# Design review: a minibinder for an LpdD-like chaperone-like domain

The starting design is a 68-residue helical minibinder that lies across a face of its target made mostly of strands. The target is an LpdD-like chaperone-like domain-containing protein from Paenibacillaceae.

Target sequence: MSSQKIDSKWSEAIRIRSIRMGVDVAFIVTGGKAHIGAAATAYWSEDGNVRVNALSLPGHREEELAAELATMASRSLRRTVAVVAGLHFEQPTKQDIEAIVAEARNKMKQVLNGESGTTE

Starting binder sequence: HSSRDYLDPNSPAFKRFVRRLAEALQEALGDELSPEEIEEAARKVALILVQIMREHGLDEQLEEWFEQ

In silico complex, binder last:
């Protein structure tokens, strides 16, 4: 799917904001009920690989998404990246969760390509 | 100022970091959360970031982030 206009059910529900951290960056990823549930940090190790770690509050599943988004952003920006995720929707189906994750990935790709200002 | 201000949540450096996070959260969540809820979320985020970055030995990055 190459156009966000065709399949954007979750596009308005998911937002990404960046925070400059010196030469590094943090991203705040939110959607639905605004409650922070996880964070991740990704960085470039001396061996040329991106390393990531994440932590979540009990009962939350955002840590995998936060880790994935941090990894994507760190690879793209070649910097240390933090991602803070607060994605909570009432009673999502498994299909809803998959769509939410896919849209969060798409939004991060847009932000990394410099398109985030056009989607607000 | 000096070493490891990020370990003390009452330090001025830690409070400044929380304020910067709160400003970003206000932009993202200000329509949904009160100022008190934003501040609490920002503090929680700061503590989580310090924890995971320290576990990876990223103390220099933390110092730099907290000096901003």

The binder's first helix covers target Ile19, Met21, Ile28 and Thr30. Its second helix runs from target Ile36 past Ala39, Thr41 and Leu55 to Tyr43 and Asn53. On the third helix, binder Trp65 rests among target Met21, Thr80 and Ala82 and hydrogen-bonds to Asp24.

All structures and binding changes here are computed, not measured. Each candidate is compared with the baseline, the best design up to that point.

## 1. F17G

If F17G is applied to the binder, predicted binding stays about flat. Phe17, on the first helix, lies against target Met21, and glycine keeps no consistent contact. Losing the whole ring costs little, which suggests that this contact carries little of the interface. The baseline is unchanged.

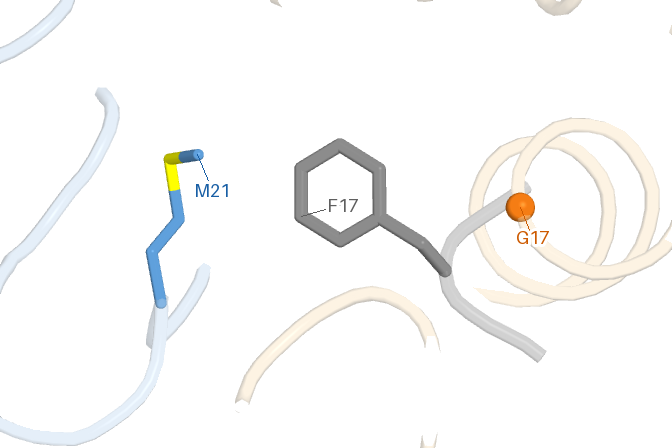
F17G beside target Met21, with the old side chain in gray, the new one in orange and target residues in blue. These views use one predicted model apiece and draw its polar contacts as dashes; only those that persist from model to model count as bonds in the text.

## 2. I52L

The candidate carrying I52L is predicted to outperform the baseline. On the second helix, Ile52 contacts target Ala39, Thr41, Ala54 and Leu55. Leucine keeps the first three and trades Leu55 for Ala40 and Asn53. Its branch point is one carbon farther from the backbone, which may suit this surface of small side chains, and it generally favors a helix more than isoleucine does.

Elsewhere, binder Glu27 gains a salt bridge to target Arg17, while binder Met53 and His56 reach target Thr80 and Val52, respectively. The benefit may therefore extend beyond one site. I52L enters the baseline.

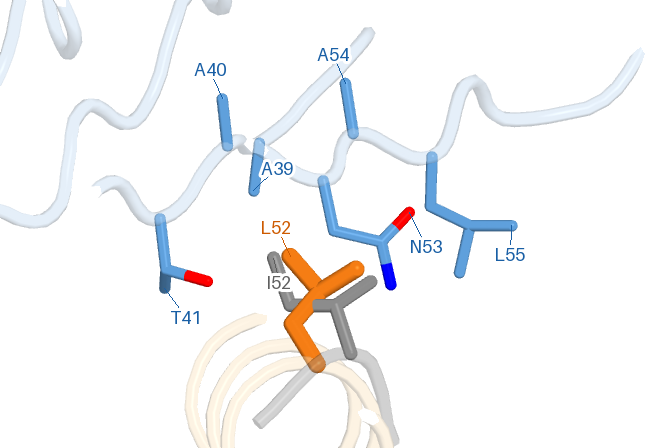
I52L with target Ala39, Ala40, Thr41, Asn53, Ala54 and Leu55.

## 3. L49Y

Under L49Y, predicted affinity drops sharply. Leu49, on the second helix, only grazes target Ala39, Thr41 and Ala82. With tyrosine, the model cannot place the binder reliably, so there are no new contacts to interpret. One possibility is that the hydroxyl ends up in a largely nonpolar space without a hydrogen-bond partner. Leucine stays.

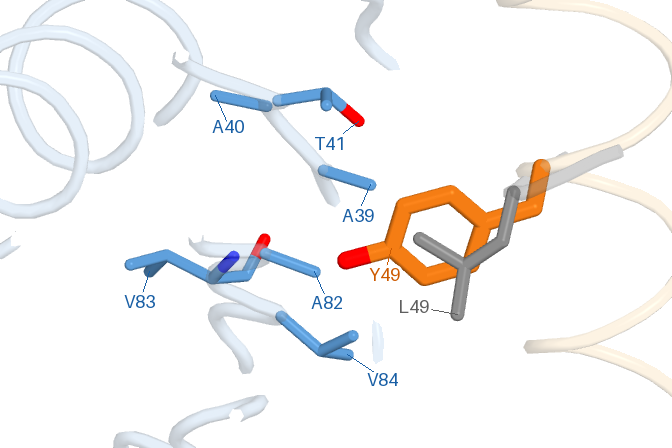
L49Y near target Ala39, Thr41, Ala82 and Val84.

## 4. L25F

The predicted verdict on L25F is that binding is about steady. Leu25, on the first helix, sits against target Ile28, and phenylalanine does the same. The larger hydrophobic side chain finds no additional partner, and the substitution is not kept.

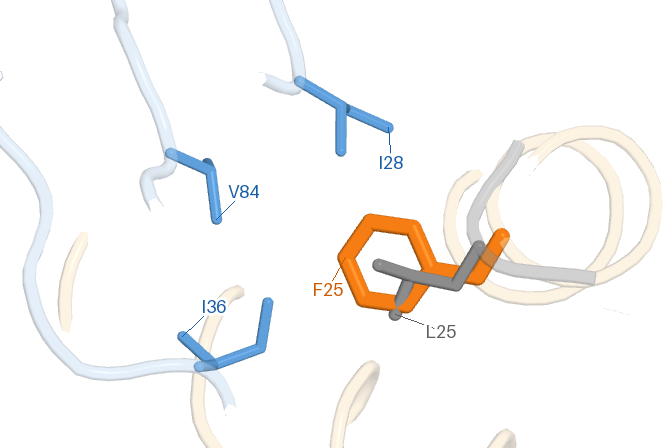
L25F with target Ile28, Ile36 and Val84.

## 5. I48M

According to the structural model, I48M increases binding. In the baseline, Ile48 on the second helix contacts target Leu55 and Leu57. Methionine keeps Leu55, gives up Leu57 and reaches Ala38 and Ala39. Its flexible, unbranched chain plausibly settles closer to these alanines while remaining hydrophobic enough for Leu55. I48M joins I52L in the baseline.

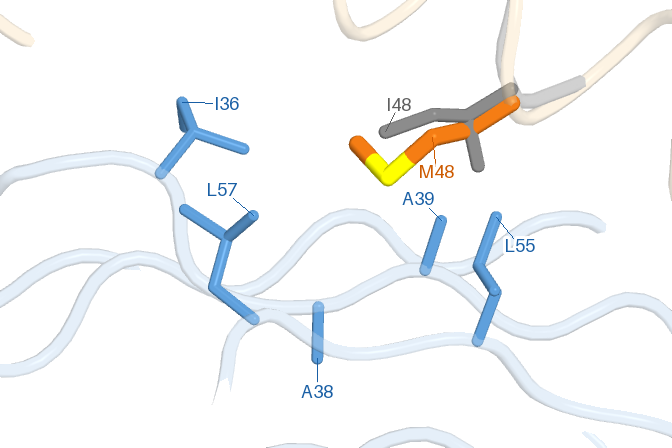
I48M with target Ala38, Ala39, Leu55 and Leu57.

## 6. L25F

If L25F is applied now that the binder carries Met48, binding is expected to go down. Both leucine and phenylalanine again contact target Ile28, so the contacts do not explain the loss. The ring is neutral on one baseline and unfavorable on the next, and Leu25 stays.

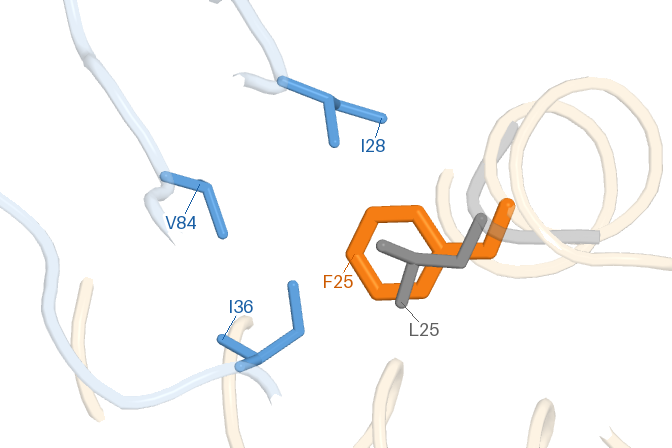
L25F in the Met48 binder, with target Ile28, Ile36 and Val84.

## 7. L49Q

The binder carrying L49Q falls far short of the baseline in predicted binding. Leu49 makes only marginal contact with target Met21, Ala39, Thr41 and Ala82, yet glutamine leaves the complex without a trustworthy arrangement. Glutamine is close to leucine in size, so polarity is the likelier problem: burying an amide costs its hydrogen bonds to water. The substitution is dropped.

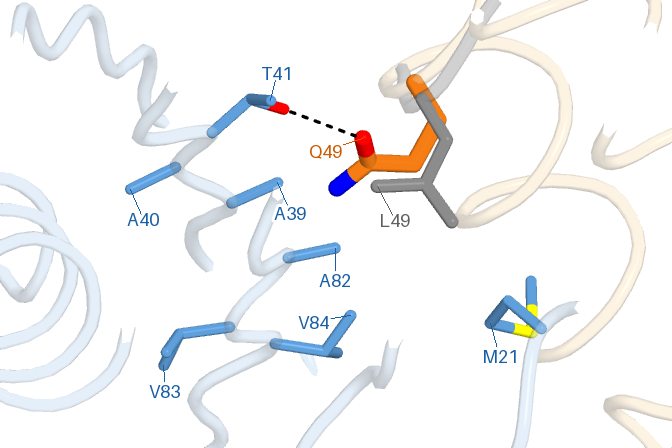
L49Q near target Met21, Ala39, Thr41 and Ala82.

## 8. L58F

Under L58F, computed affinity falls steeply. Leu58 sits in the loop after the second helix and leans against target Tyr43. A second aromatic ring could in principle stack there, but the model finds no dependable binding position for this candidate. The ring may be too bulky or rigid for the site. Leu58 is retained.

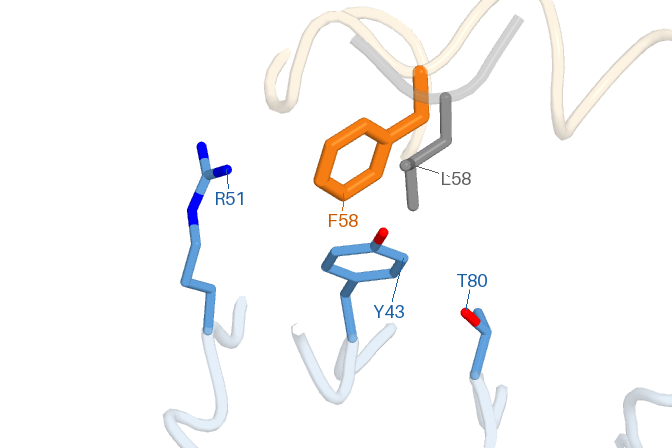
L58F with target Tyr43, Arg51 and Thr80.

## 9. H56Q

For H56Q, the computed verdict is improved binding. His56, at the end of the second helix, hydrogen-bonds to the backbone and side chain of target Thr41 and to Asn53, and also contacts Tyr43 and Val52. Glutamine keeps both Thr41 bonds and fits against Thr41, Tyr43 and Asn53. The Asn53 bond and Val52 contact disappear, as does binder Met53's contact with target Thr80.

The gain therefore does not come from added hydrogen bonds. A flexible amide, able both to donate and to accept, may meet Thr41 with better geometry than a ring can. H56Q is carried forward.

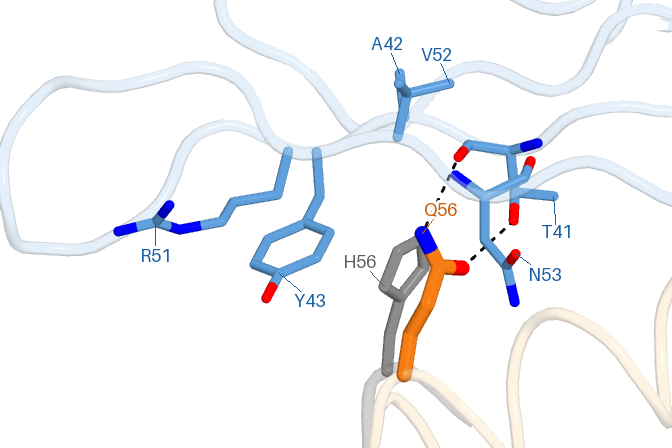
H56Q with target Thr41, Tyr43, Val52 and Asn53.

## 10. L52M

According to the model, L52M greatly decreases binding. In this baseline Leu52 contacts target Ala39, Ala40, Thr41, Asn53, Ala54 and Leu55, and methionine touches the same residues. The contacts alone give no explanation. Since leucine also ranks above isoleucine, the site appears to select for side-chain shape as well as hydrophobicity. Leu52 stays.

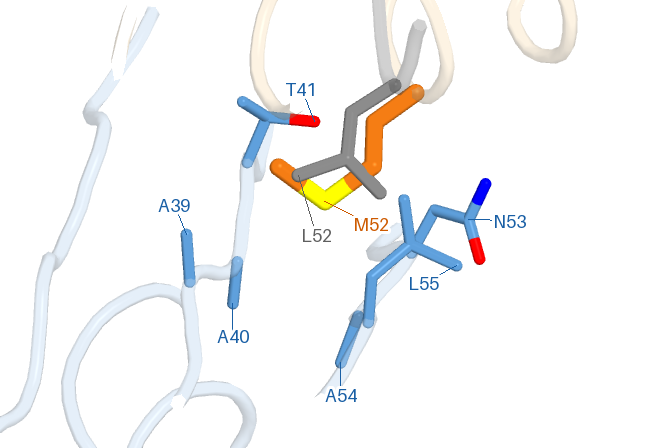
L52M with target Ala39, Ala40, Thr41, Asn53, Ala54 and Leu55.

## 11. L49F

If L49F is introduced, predicted binding stays roughly level. Where leucine only brushes target Ala39, Thr41 and Ala82, phenylalanine nestles against Ala26, Ala39, Ala82 and Val84. The fuller contact brings no clear gain, so the baseline is unchanged.

Phenylalanine differs from tyrosine only in lacking the hydroxyl. Although the baselines differ, the three substitutions at position 49 together suggest a space that accepts a ring but tolerates polar groups poorly.

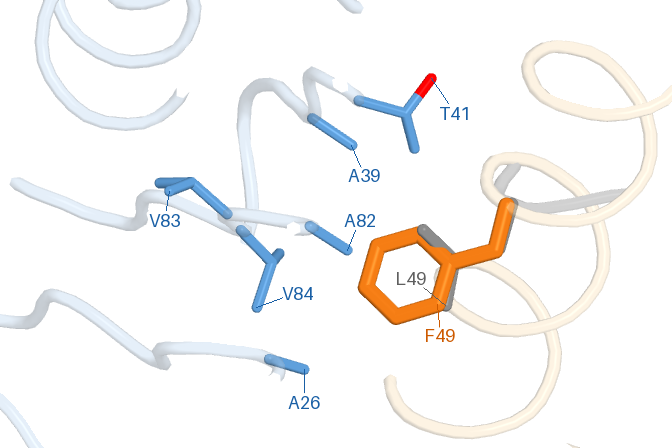
L49F with target Ala26, Ala39, Ala82 and Val84.

## 12. L58F

Carrying L58F alongside Gln56, the binder is predicted to underperform the baseline by a wide margin. This time the contacts can be read: phenylalanine keeps leucine's contact with target Tyr43 and adds Arg51. However, binder Gln56 loses both its hydrogen bond to the target's Thr41 backbone and its contact with Tyr43. The ring seems to gain its place at its neighbor's expense, and it is not kept.

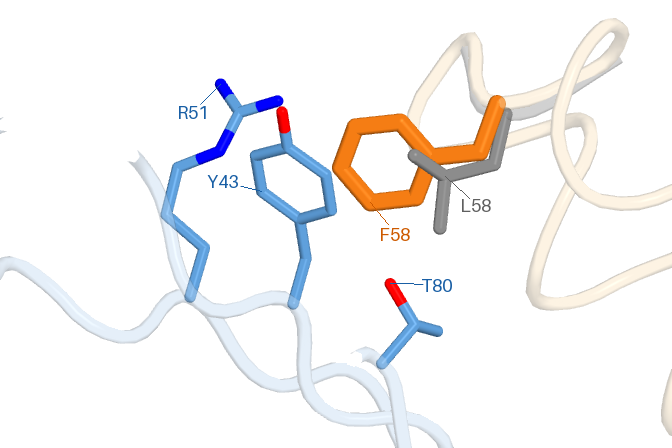
L58F in the Gln56 binder, with target Tyr43, Arg51 and Thr80.

## 13. Q68S

Under Q68S, predicted affinity holds about steady. Gln68, the binder's last residue, lies against target Met21 and Gly22. Serine replaces those contacts with a hydrogen bond to the Gly22 backbone. The exchange may simply balance out, or a probably mobile chain end may contribute little either way. Gln68 remains.

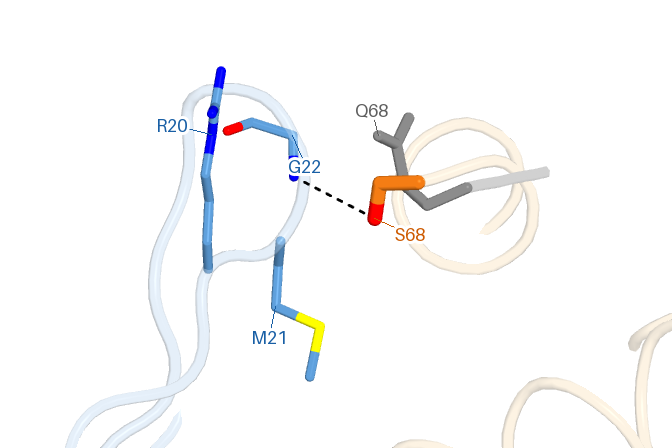
Q68S with target Arg20, Met21 and Gly22.

## 14. L21I

The modelled verdict on L21I is weaker binding. Leu21, on the first helix, lightly touches target Ile19 and Met21, whereas isoleucine holds no lasting contact. Binder Glu32 gains a salt bridge to target Arg15, and binder Met53 regains target Thr80, but these do not compensate. Branching next to the backbone may shorten the side chain's reach or disturb the helix. Leu21 stays.

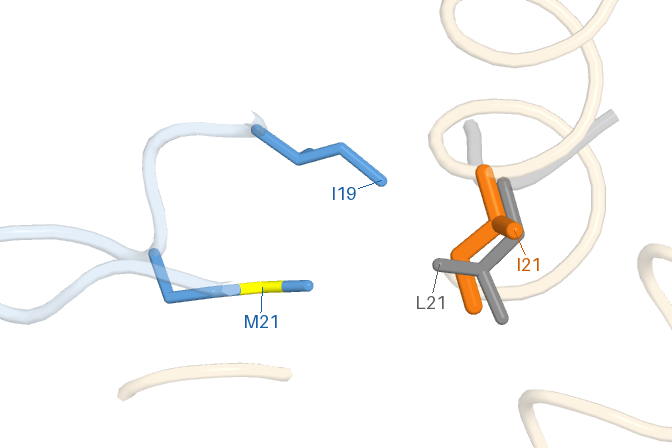
L21I near target Ile19 and Met21.

## 15. A41Q

According to the structural model, A41Q strengthens binding. Ala41, on the second helix, scarcely reaches target Ile36. Glutamine extends along target His35 and hydrogen-bonds to the Ile36 backbone. Loops often leave backbone groups available for bonding, and the longer polar side chain appears to use one that alanine cannot. A41Q enters the baseline.

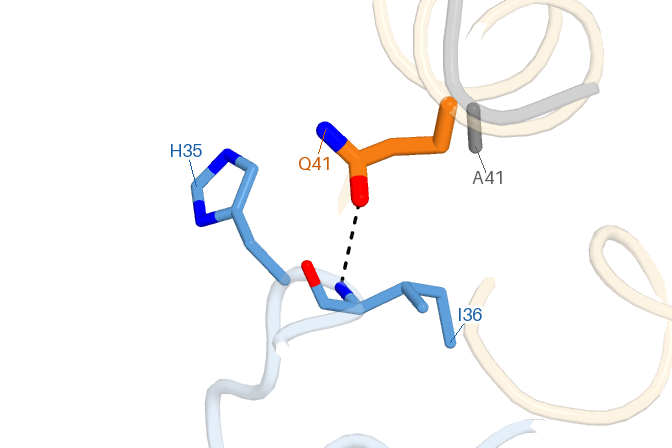
A41Q with target His35 and Ile36.

## 16. L58D

If L58D is applied, binding is predicted to go far down. Aspartate loses leucine's contact with target Tyr43 and finds no stable replacement. Binder Gln56 again loses its bond to the target's Thr41 backbone.

Elsewhere, binder Gln61 gains a hydrogen bond to target Asp24, and binder Glu64 no longer sits close to that like charge, but neither change rescues the candidate. A short, charged side chain seems a poor partner for the tyrosine ring, and leucine may also help position Gln56. The baseline is unchanged.

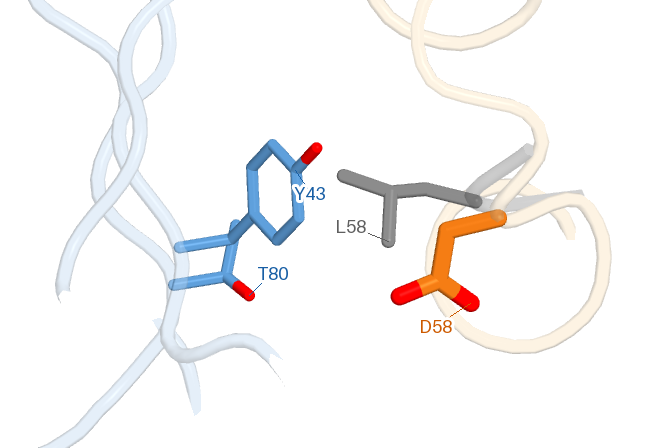
L58D with target Tyr43 and Thr80.

## The resulting design

The best design carries A41Q/I48M/I52L/H56Q, all on the second helix. It is predicted to bind far better than the starting design, and its interface is modelled with confidence.

Final binder sequence: HSSRDYLDPNSPAFKRFVRRLAEALQEALGDELSPEEIEEQARKVALMLVQLMREQGLDEQLEEWFEQ

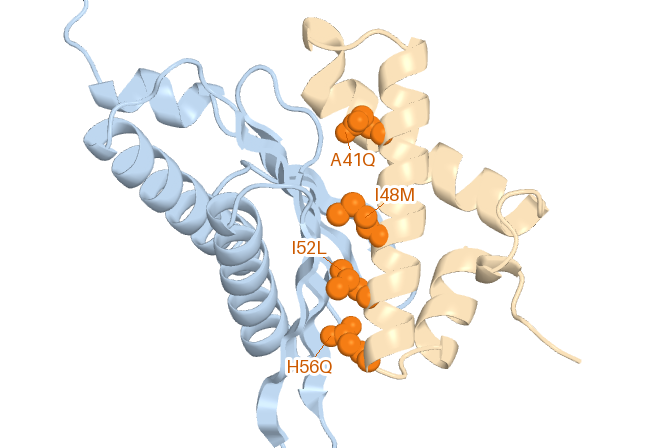
The final complex, with the target in pale blue, the binder in pale orange and the side chains that differ from the start as orange spheres.

## What this target wants from a binder

The predictions favor a helix with a hydrophobic middle and a hydrogen-bonding glutamine toward each end. Binder Met48 and Leu52 cover the patch around target Ala39 and Leu55, with flexible methionine preferred over isoleucine at 48 and leucine over both at 52. Binder Gln41 and Gln56 reach the target backbone at Ile36 and Thr41, respectively.

Around this core, the predictions favor a nonpolar residue at binder position 49, either leucine or phenylalanine, and leucine at 21, 25 and 58. Positions 17 and 68 tolerate the smaller residues tried. Binder Val45, against target Ile36 and Val84, and binder Trp65, bonded to target Asp24, persist from the start, though neither is tested by substitution.

The largest predicted losses, and the changes to avoid, are polar groups at 49, methionine at 52, and phenylalanine or aspartate at 58. Isoleucine at 21 is also unfavorable, and phenylalanine at 25 is neutral at best. Extra contacts alone are a poor guide, especially when they come at the cost of Gln56's bond to the target backbone.